Side-chain replacements in an antibody Fv against a fructosamine kinase family protein

The target is a fructosamine kinase family protein from Burkholderiales, or possibly one domain of it.

Target sequence: MEHTADEHVKYKGYTIFPMPSLSAGELWFGGYEITKDGTPVCVRKNIFPGFFYSEAAWVDSIEHAKIEIDNLAM

Starting Fv, with the heavy chain (HC) and light chain (LC) each numbered sequentially: VH: EVQLVQSGAEVKKPGSSVKVSCKASGGTFSNYDISWVRQAPGQGLEWMGGITISSGITNYAQKFQGRVTITADESTSTAYMELSSLRSEDTAVYYCARSNVTTPDRKVSWGQGTLVTVSS VL: NFMLTQPHSVSESPGKTVTISCTRSSGDTRTLLAYWYQQRPGSAPTTVIYRNSNRASGVPDRFSGSIDSSSNSASLTISGLKTEDEADYYCQSIDVRSDNWVFGGGTKLTVL

Computed backbone of the complex, before any changes:
Amino acid sequence: MEHTADEHVKYKGYTIFPMPSLSAGELWFGGYEITKDGTPVCVRKNIFPGFFYSEAAWVDSIEHAKIEIDNLAM
Amino acid sequence: EVQLVQSGAEVKKPGSSVKVSCKASGGTFSNYDISWVRQAPGQGLEWMGGITISSGITNYAQKFQGRVTITADESTSTAYMELSSLRSEDTAVYYCARSNVTTPDRKVSWGQGTLVTVSS
Amino acid sequence: NFMLTQPHSVSESPGKTVTISCTRSSGDTRTLLAYWYQQRPGSAPTTVIYRNSNRASGVPDRFSGSIDSSSNSASLTISGLKTEDEADYYCQSIDVRSDNWVFGGGTKLTVL
């Protein structure tokens, strides 16, 4: 996945790359990639619900990623 | 460079409606959303709602649900905000603000504002 | 929607540094995404900071934005203050639960 320096969040030693996407010009759906020390851990796409603002989908993507990371630490 | 030019000031009576226009230049109009924000004299900024141009989907603040209608005309690159059942508390400067939905930077550009005065 | 609280006013001398806070009400612990706008008297707002820390085109690098998750807040920092920085500053975010914009109450910056 291609990433820019401004499009990531650090959480519990992982790096989250939010990747919301616009579905057919209608709503924004969440998505993300998680890496640890540069190594891919997972990729998730098309996370429901859809949002009017991409910023809301961006925030929702991070929340889902944090939940997944927390489950890894169990 | 993106420019948003709004319609001129209006004086309205209580109970009437006002329709403010926001004409965009620069970029492809359908790639943008338009939000409407107002500012009463001496007060802060208050978001009213928005529209995604390509889809026509609208999103309204609960406070204005039922009184505000936001529309767009792609042929003229113009968005509109209509506020009905006007009262003196609706006296404010009304701004349109635009961001590009197809780019991740989502920078917001603002129109010059439209003063709407509601008085008897 | 959550609320964003800003100080009503801040002041500082030319050449100094000021920080304007923007604190989200309790009850939302999701990542805070903030925008900052400058508004001079009689003028439309202009974007200063988008998505937490990115300066808009033409904004001097003495303006910076940051997020502090532990205090549930965003901050706008202006170093090397100039008299031209005297303006009202608004933070704005989006509440994921409603998909709505939320503005802070605004902060009047005085440079004395």

All structures and effects described here are computed predictions that no measurement has verified.

The first mutant carries LC R51->N in CDR-L2, and its predicted effect on binding is highly detrimental. The arginine only grazes target E7, yet with asparagine the Fv has no reliable placement on the target. A long, positive side chain may matter near that acid, but so faint a contact hardly explains the size of the loss.

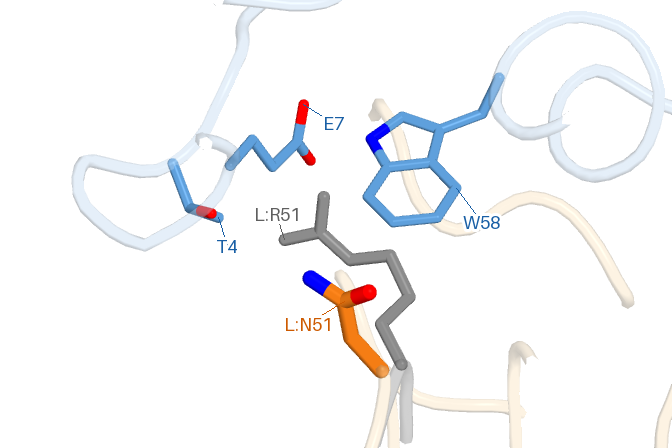
LC R51->N, with the old side chain in gray, the new one in orange, and target T4, E7 and W58 in blue. Here and below, any dashes link polar atoms that lie close in one sampled model; some don't hold up in repeat predictions, and the text doesn't count them.

Following LC I94->R in CDR-L3, the Fv is predicted to bind far more weakly than the starting design. The isoleucine rests against target Y53, E55 and A56, while the mutant's binding mode is uncertain. Although E55 offers an opposite charge, the site probably lacks room for arginine.

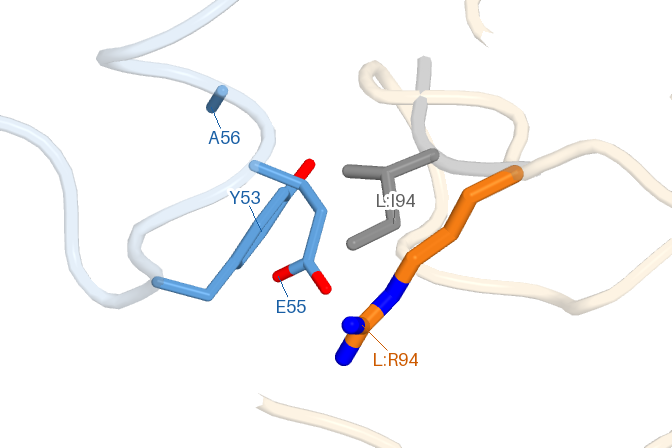
LC I94->R beside target Y53, E55 and A56.

In the same loop, LC V96->Y greatly weakens predicted affinity. Valine meets a hydrophobic patch made of target F51, A56 and V59. No convincing complex forms with tyrosine, which suggests that its ring is too large for this patch.

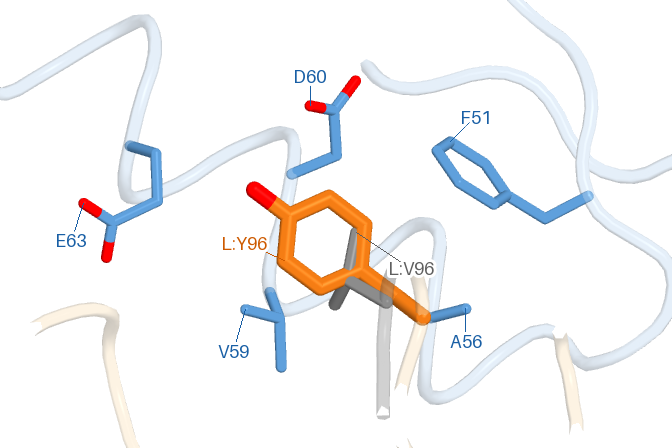
LC V96->Y with target F51, A56, V59, D60 and E63.

LC D99->L, also in CDR-L3, is expected to make a worse binder. The aspartate lies against target F51 and F52 and hydrogen bonds to the backbone of target F52 and Y53. Leucine has a similar branched shape but cannot form those bonds, which may be why the mutant has no well-defined pose.

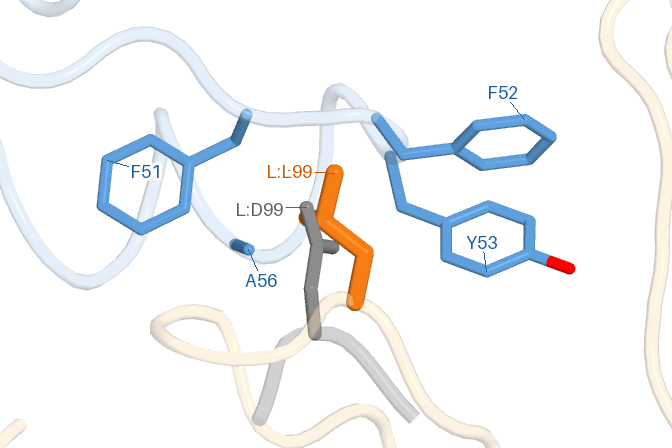
LC D99->L, laid onto the earlier design's pose, with target F51, F52, Y53 and A56.

Under LC D99->W, modelled binding is far worse. The Fv again cannot be placed with confidence. An indole might seem a good partner for the target's aromatic loop, but it presumably cannot make up for the carboxylate's hold on the backbone.

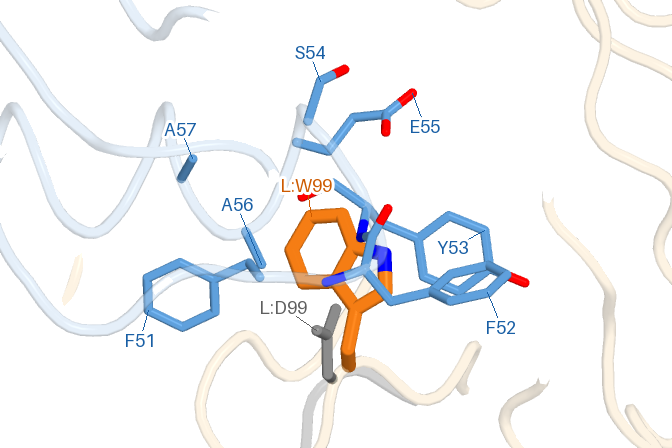
LC D99->W, laid onto the earlier design's pose, with target F51 through A57.

Swapping in tyrosine, LC D99->Y, is predicted to leave a weaker binder. The ring touches target Y53, but the backbone hydrogen bonds disappear and the Fv shifts. HC S35 and HC W47 lose target Y53, and HC T52 loses target F52, so the aspartate appears to help position both chains. The starting design remains the running best.

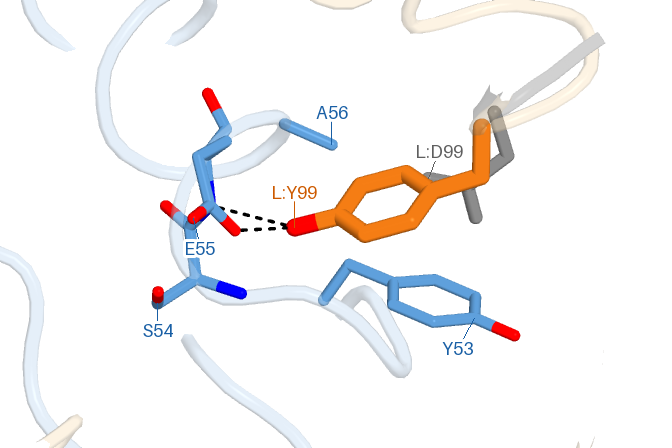
LC D99->Y with target Y53, S54, E55 and A56, the old binder laid onto the new pose.

The computed effect of LC R30->G, in CDR-L1, is favorable. Arginine forms a salt bridge with target D60 and leans on target E63, whereas glycine only brushes E63. The contacts therefore do not explain the gain, though glycine may let the loop settle more comfortably against the target helix. This mutant becomes the running best, and LC G30 is carried forward.

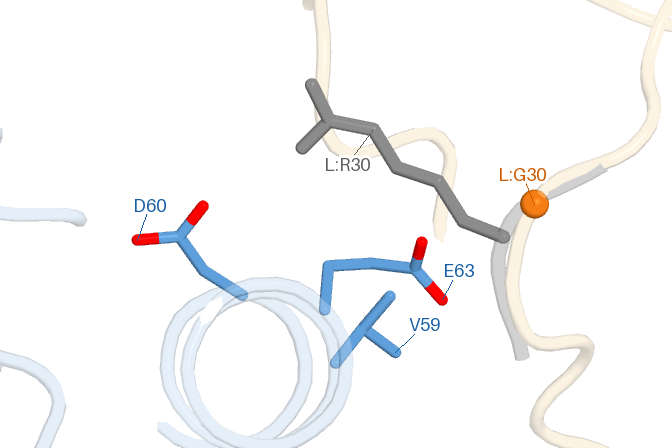
LC R30->G beside target V59, D60 and E63.

Following LC T31->K at the next position, predicted binding is far weaker than in the running best. Threonine sits against target I62 and hydrogen bonds to target E63 and K66, while its backbone also bonds to E63. The lysine mutant has no dependable pose, perhaps because a long, positive side chain crowds the helix and repels K66.

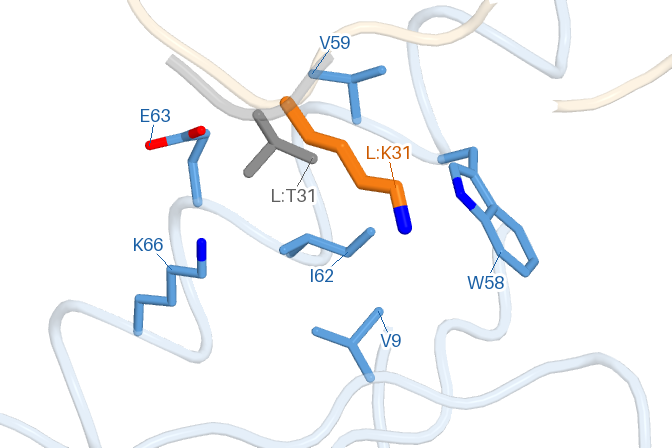
LC T31->K with target V9, W58, V59, I62, E63 and K66.

In CDR-H1, HC S35->A weakens predicted affinity. Serine hydrogen bonds to target Y53, which alanine, lacking the hydroxyl, scarcely reaches. HC S99 and HC N100 now contact that tyrosine, and HC N100 bonds to the backbone of target F52, but these additions apparently do not compensate.

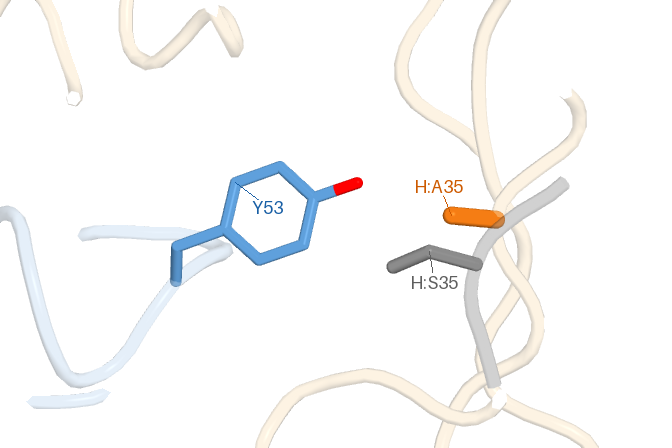
HC S35->A beside target Y53.

HC S35->N is expected to give a worse binder. Asparagine keeps a hydrogen bond to target Y53 and adds packing against it, so the contacts alone do not account for the loss. Together with the alanine mutant, this suggests that the position needs both a polar group and serine's small size.

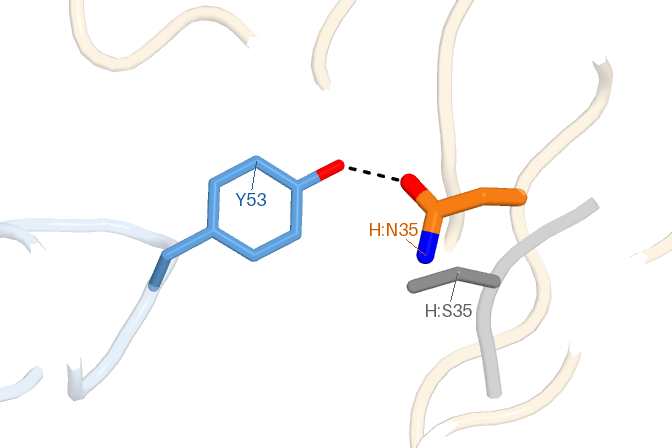
HC S35->N beside target Y53.

Under LC D99->S, computed binding is much worse, and no trustworthy complex emerges. Serine is polar, but it is shorter than aspartate and uncharged, so it probably cannot hold the backbone of target F52 and Y53 in the same way.

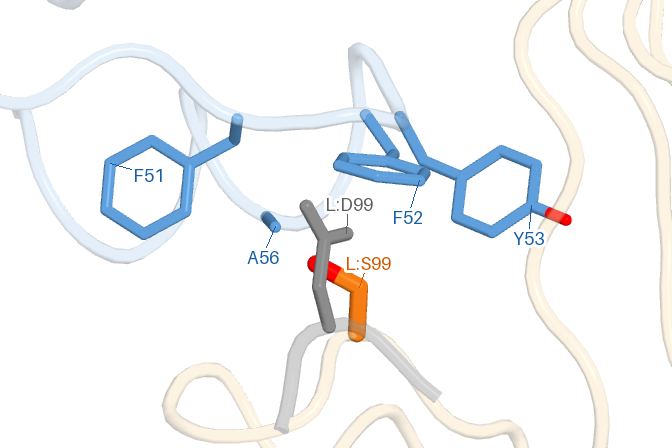
LC D99->S with target F51, F52, Y53 and A56.

Swapping in glutamate, LC D99->E, is predicted to leave a far weaker binder. It keeps the charge, the backbone hydrogen bonds and the packing against target F51 and F52, and also presses on target Y53 and A56. Elsewhere, LC R51 gains contact with target W58, but HC W47 loses its hydrogen bond and packing with target Y53, and HC I57 leaves target E26. The extra methylene may preserve the local bonds at the expense of the heavy chain's fit.

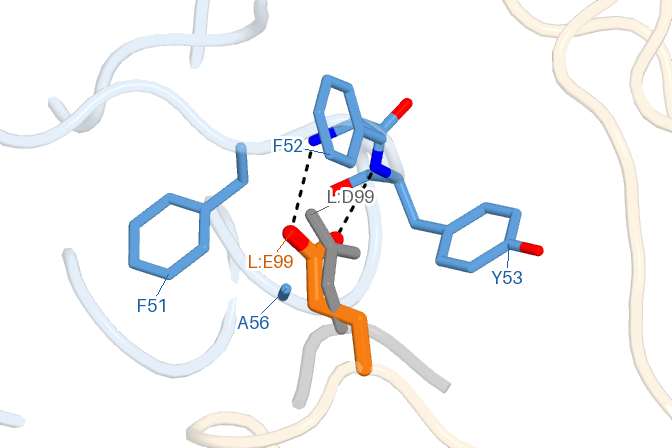
LC D99->E with target F51, F52, Y53 and A56.

The modelled effect of HC S99->R, in CDR-H3, is favorable. Serine hardly reaches target Y53 and E55, whereas arginine lies against the tyrosine and forms a salt bridge with the glutamate. Its long stem and positive tip seem well matched to an aromatic ring beside an acid.

Other contacts rearrange as well. HC I57 meets target L27, while target K66 gains a salt bridge with LC D28 and a hydrogen bond with the backbone of LC T29. Hydrogen bonding is lost between HC W47 and target Y53, and between LC T31 and target E63. This mutant becomes the running best, carrying both HC R99 and LC G30.

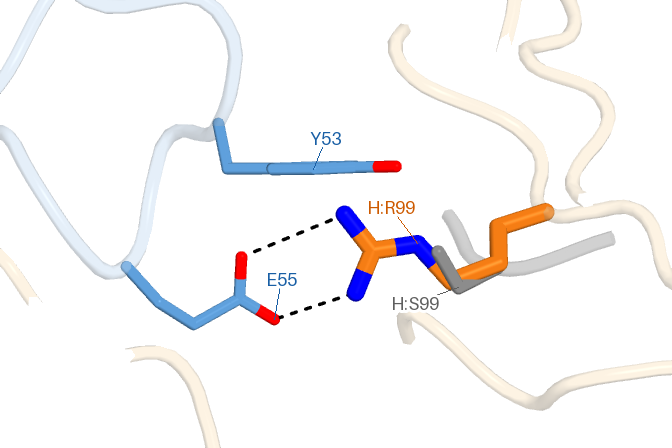
HC S99->R with target Y53 and E55, the old binder laid onto the new pose.

Following LC L33->Y in CDR-L1, the Fv is predicted to bind much more weakly. Tyrosine retains leucine's packing against target E55 and W58, reaches target V59 and hydrogen bonds to target E7. However, LC D28 and LC T29 let go of target K66, and HC S54 loses its bond to the backbone of target G25. The larger ring plausibly disturbs how the whole Fv sits.

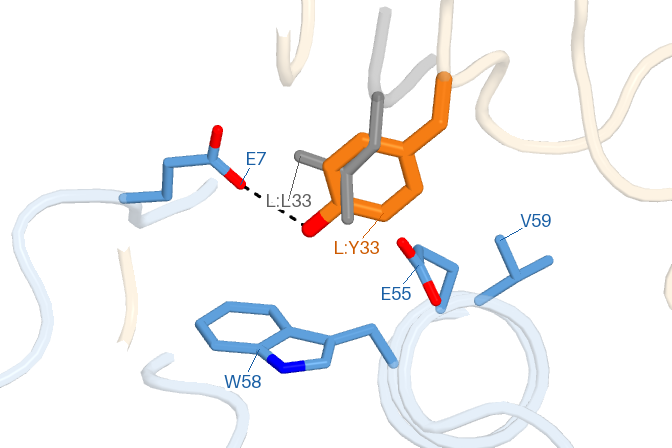
LC L33->Y with target E7, E55, W58 and V59.

The neighboring replacement LC L32->I sharply weakens predicted affinity. Neither side chain has a lasting contact with the target, so the effect is probably indirect, with branching nearer the backbone reshaping CDR-L1. LC T31 picks up target W58 and regains its hydrogen bonding to target E63, but LC D28 and LC T29 lose target K66, and HC I57 loses target L27.

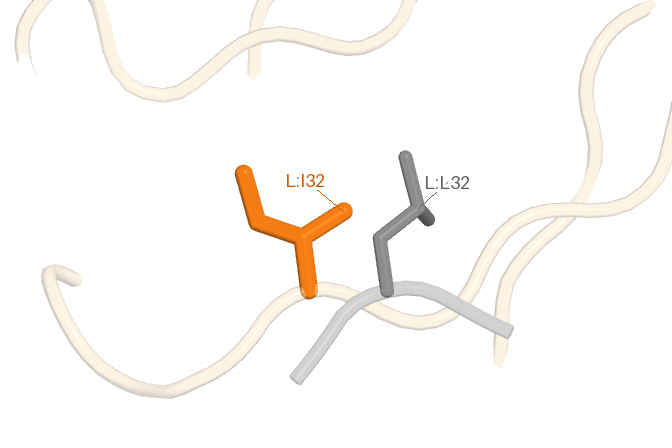
LC L32->I, with no target residue close enough to be drawn.

The best design overall carries LC R30->G/HC S99->R. It is predicted to bind far better than the starting design, and its interface is modelled with confidence.

Final sequence: VH: EVQLVQSGAEVKKPGSSVKVSCKASGGTFSNYDISWVRQAPGQGLEWMGGITISSGITNYAQKFQGRVTITADESTSTAYMELSSLRSEDTAVYYCARRNVTTPDRKVSWGQGTLVTVSS VL: NFMLTQPHSVSESPGKTVTISCTRSSGDTGTLLAYWYQQRPGSAPTTVIYRNSNRASGVPDRFSGSIDSSSNSASLTISGLKTEDEADYYCQSIDVRSDNWVFGGGTKLTVL

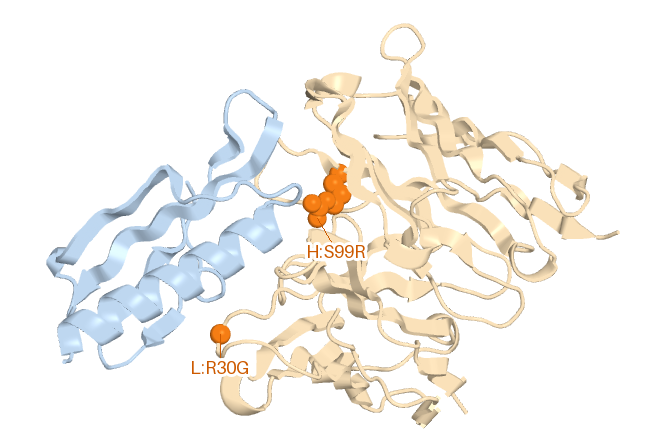
The whole final complex, with the target in pale blue, the binder in pale orange, and the side chains that differ from the start as orange spheres.

The predictions favor a binder built around the target's aromatic loop, F51 to Y53, and the helix that follows it. The loop's backbone is best held by aspartate at LC 99. Target Y53 is best served by serine at HC 35 and arginine at HC 99, which also pairs with target E55, while HC W47 and LC W101 pack against the ring. Along the helix, the predictions favor aliphatic side chains at LC L33, I94 and V96, threonine at LC 31, and glycine over arginine at LC 30. They also favor keeping leucine at LC 32 and arginine at LC 51, which forms a salt bridge with target E7 in the final design.

They disfavor larger side chains at the light chain's packing positions, and even conservative replacements at LC D99, LC L32 and HC S35. Added local contacts can accompany weaker predicted binding, so each replacement is best judged by how both chains sit on the target afterward.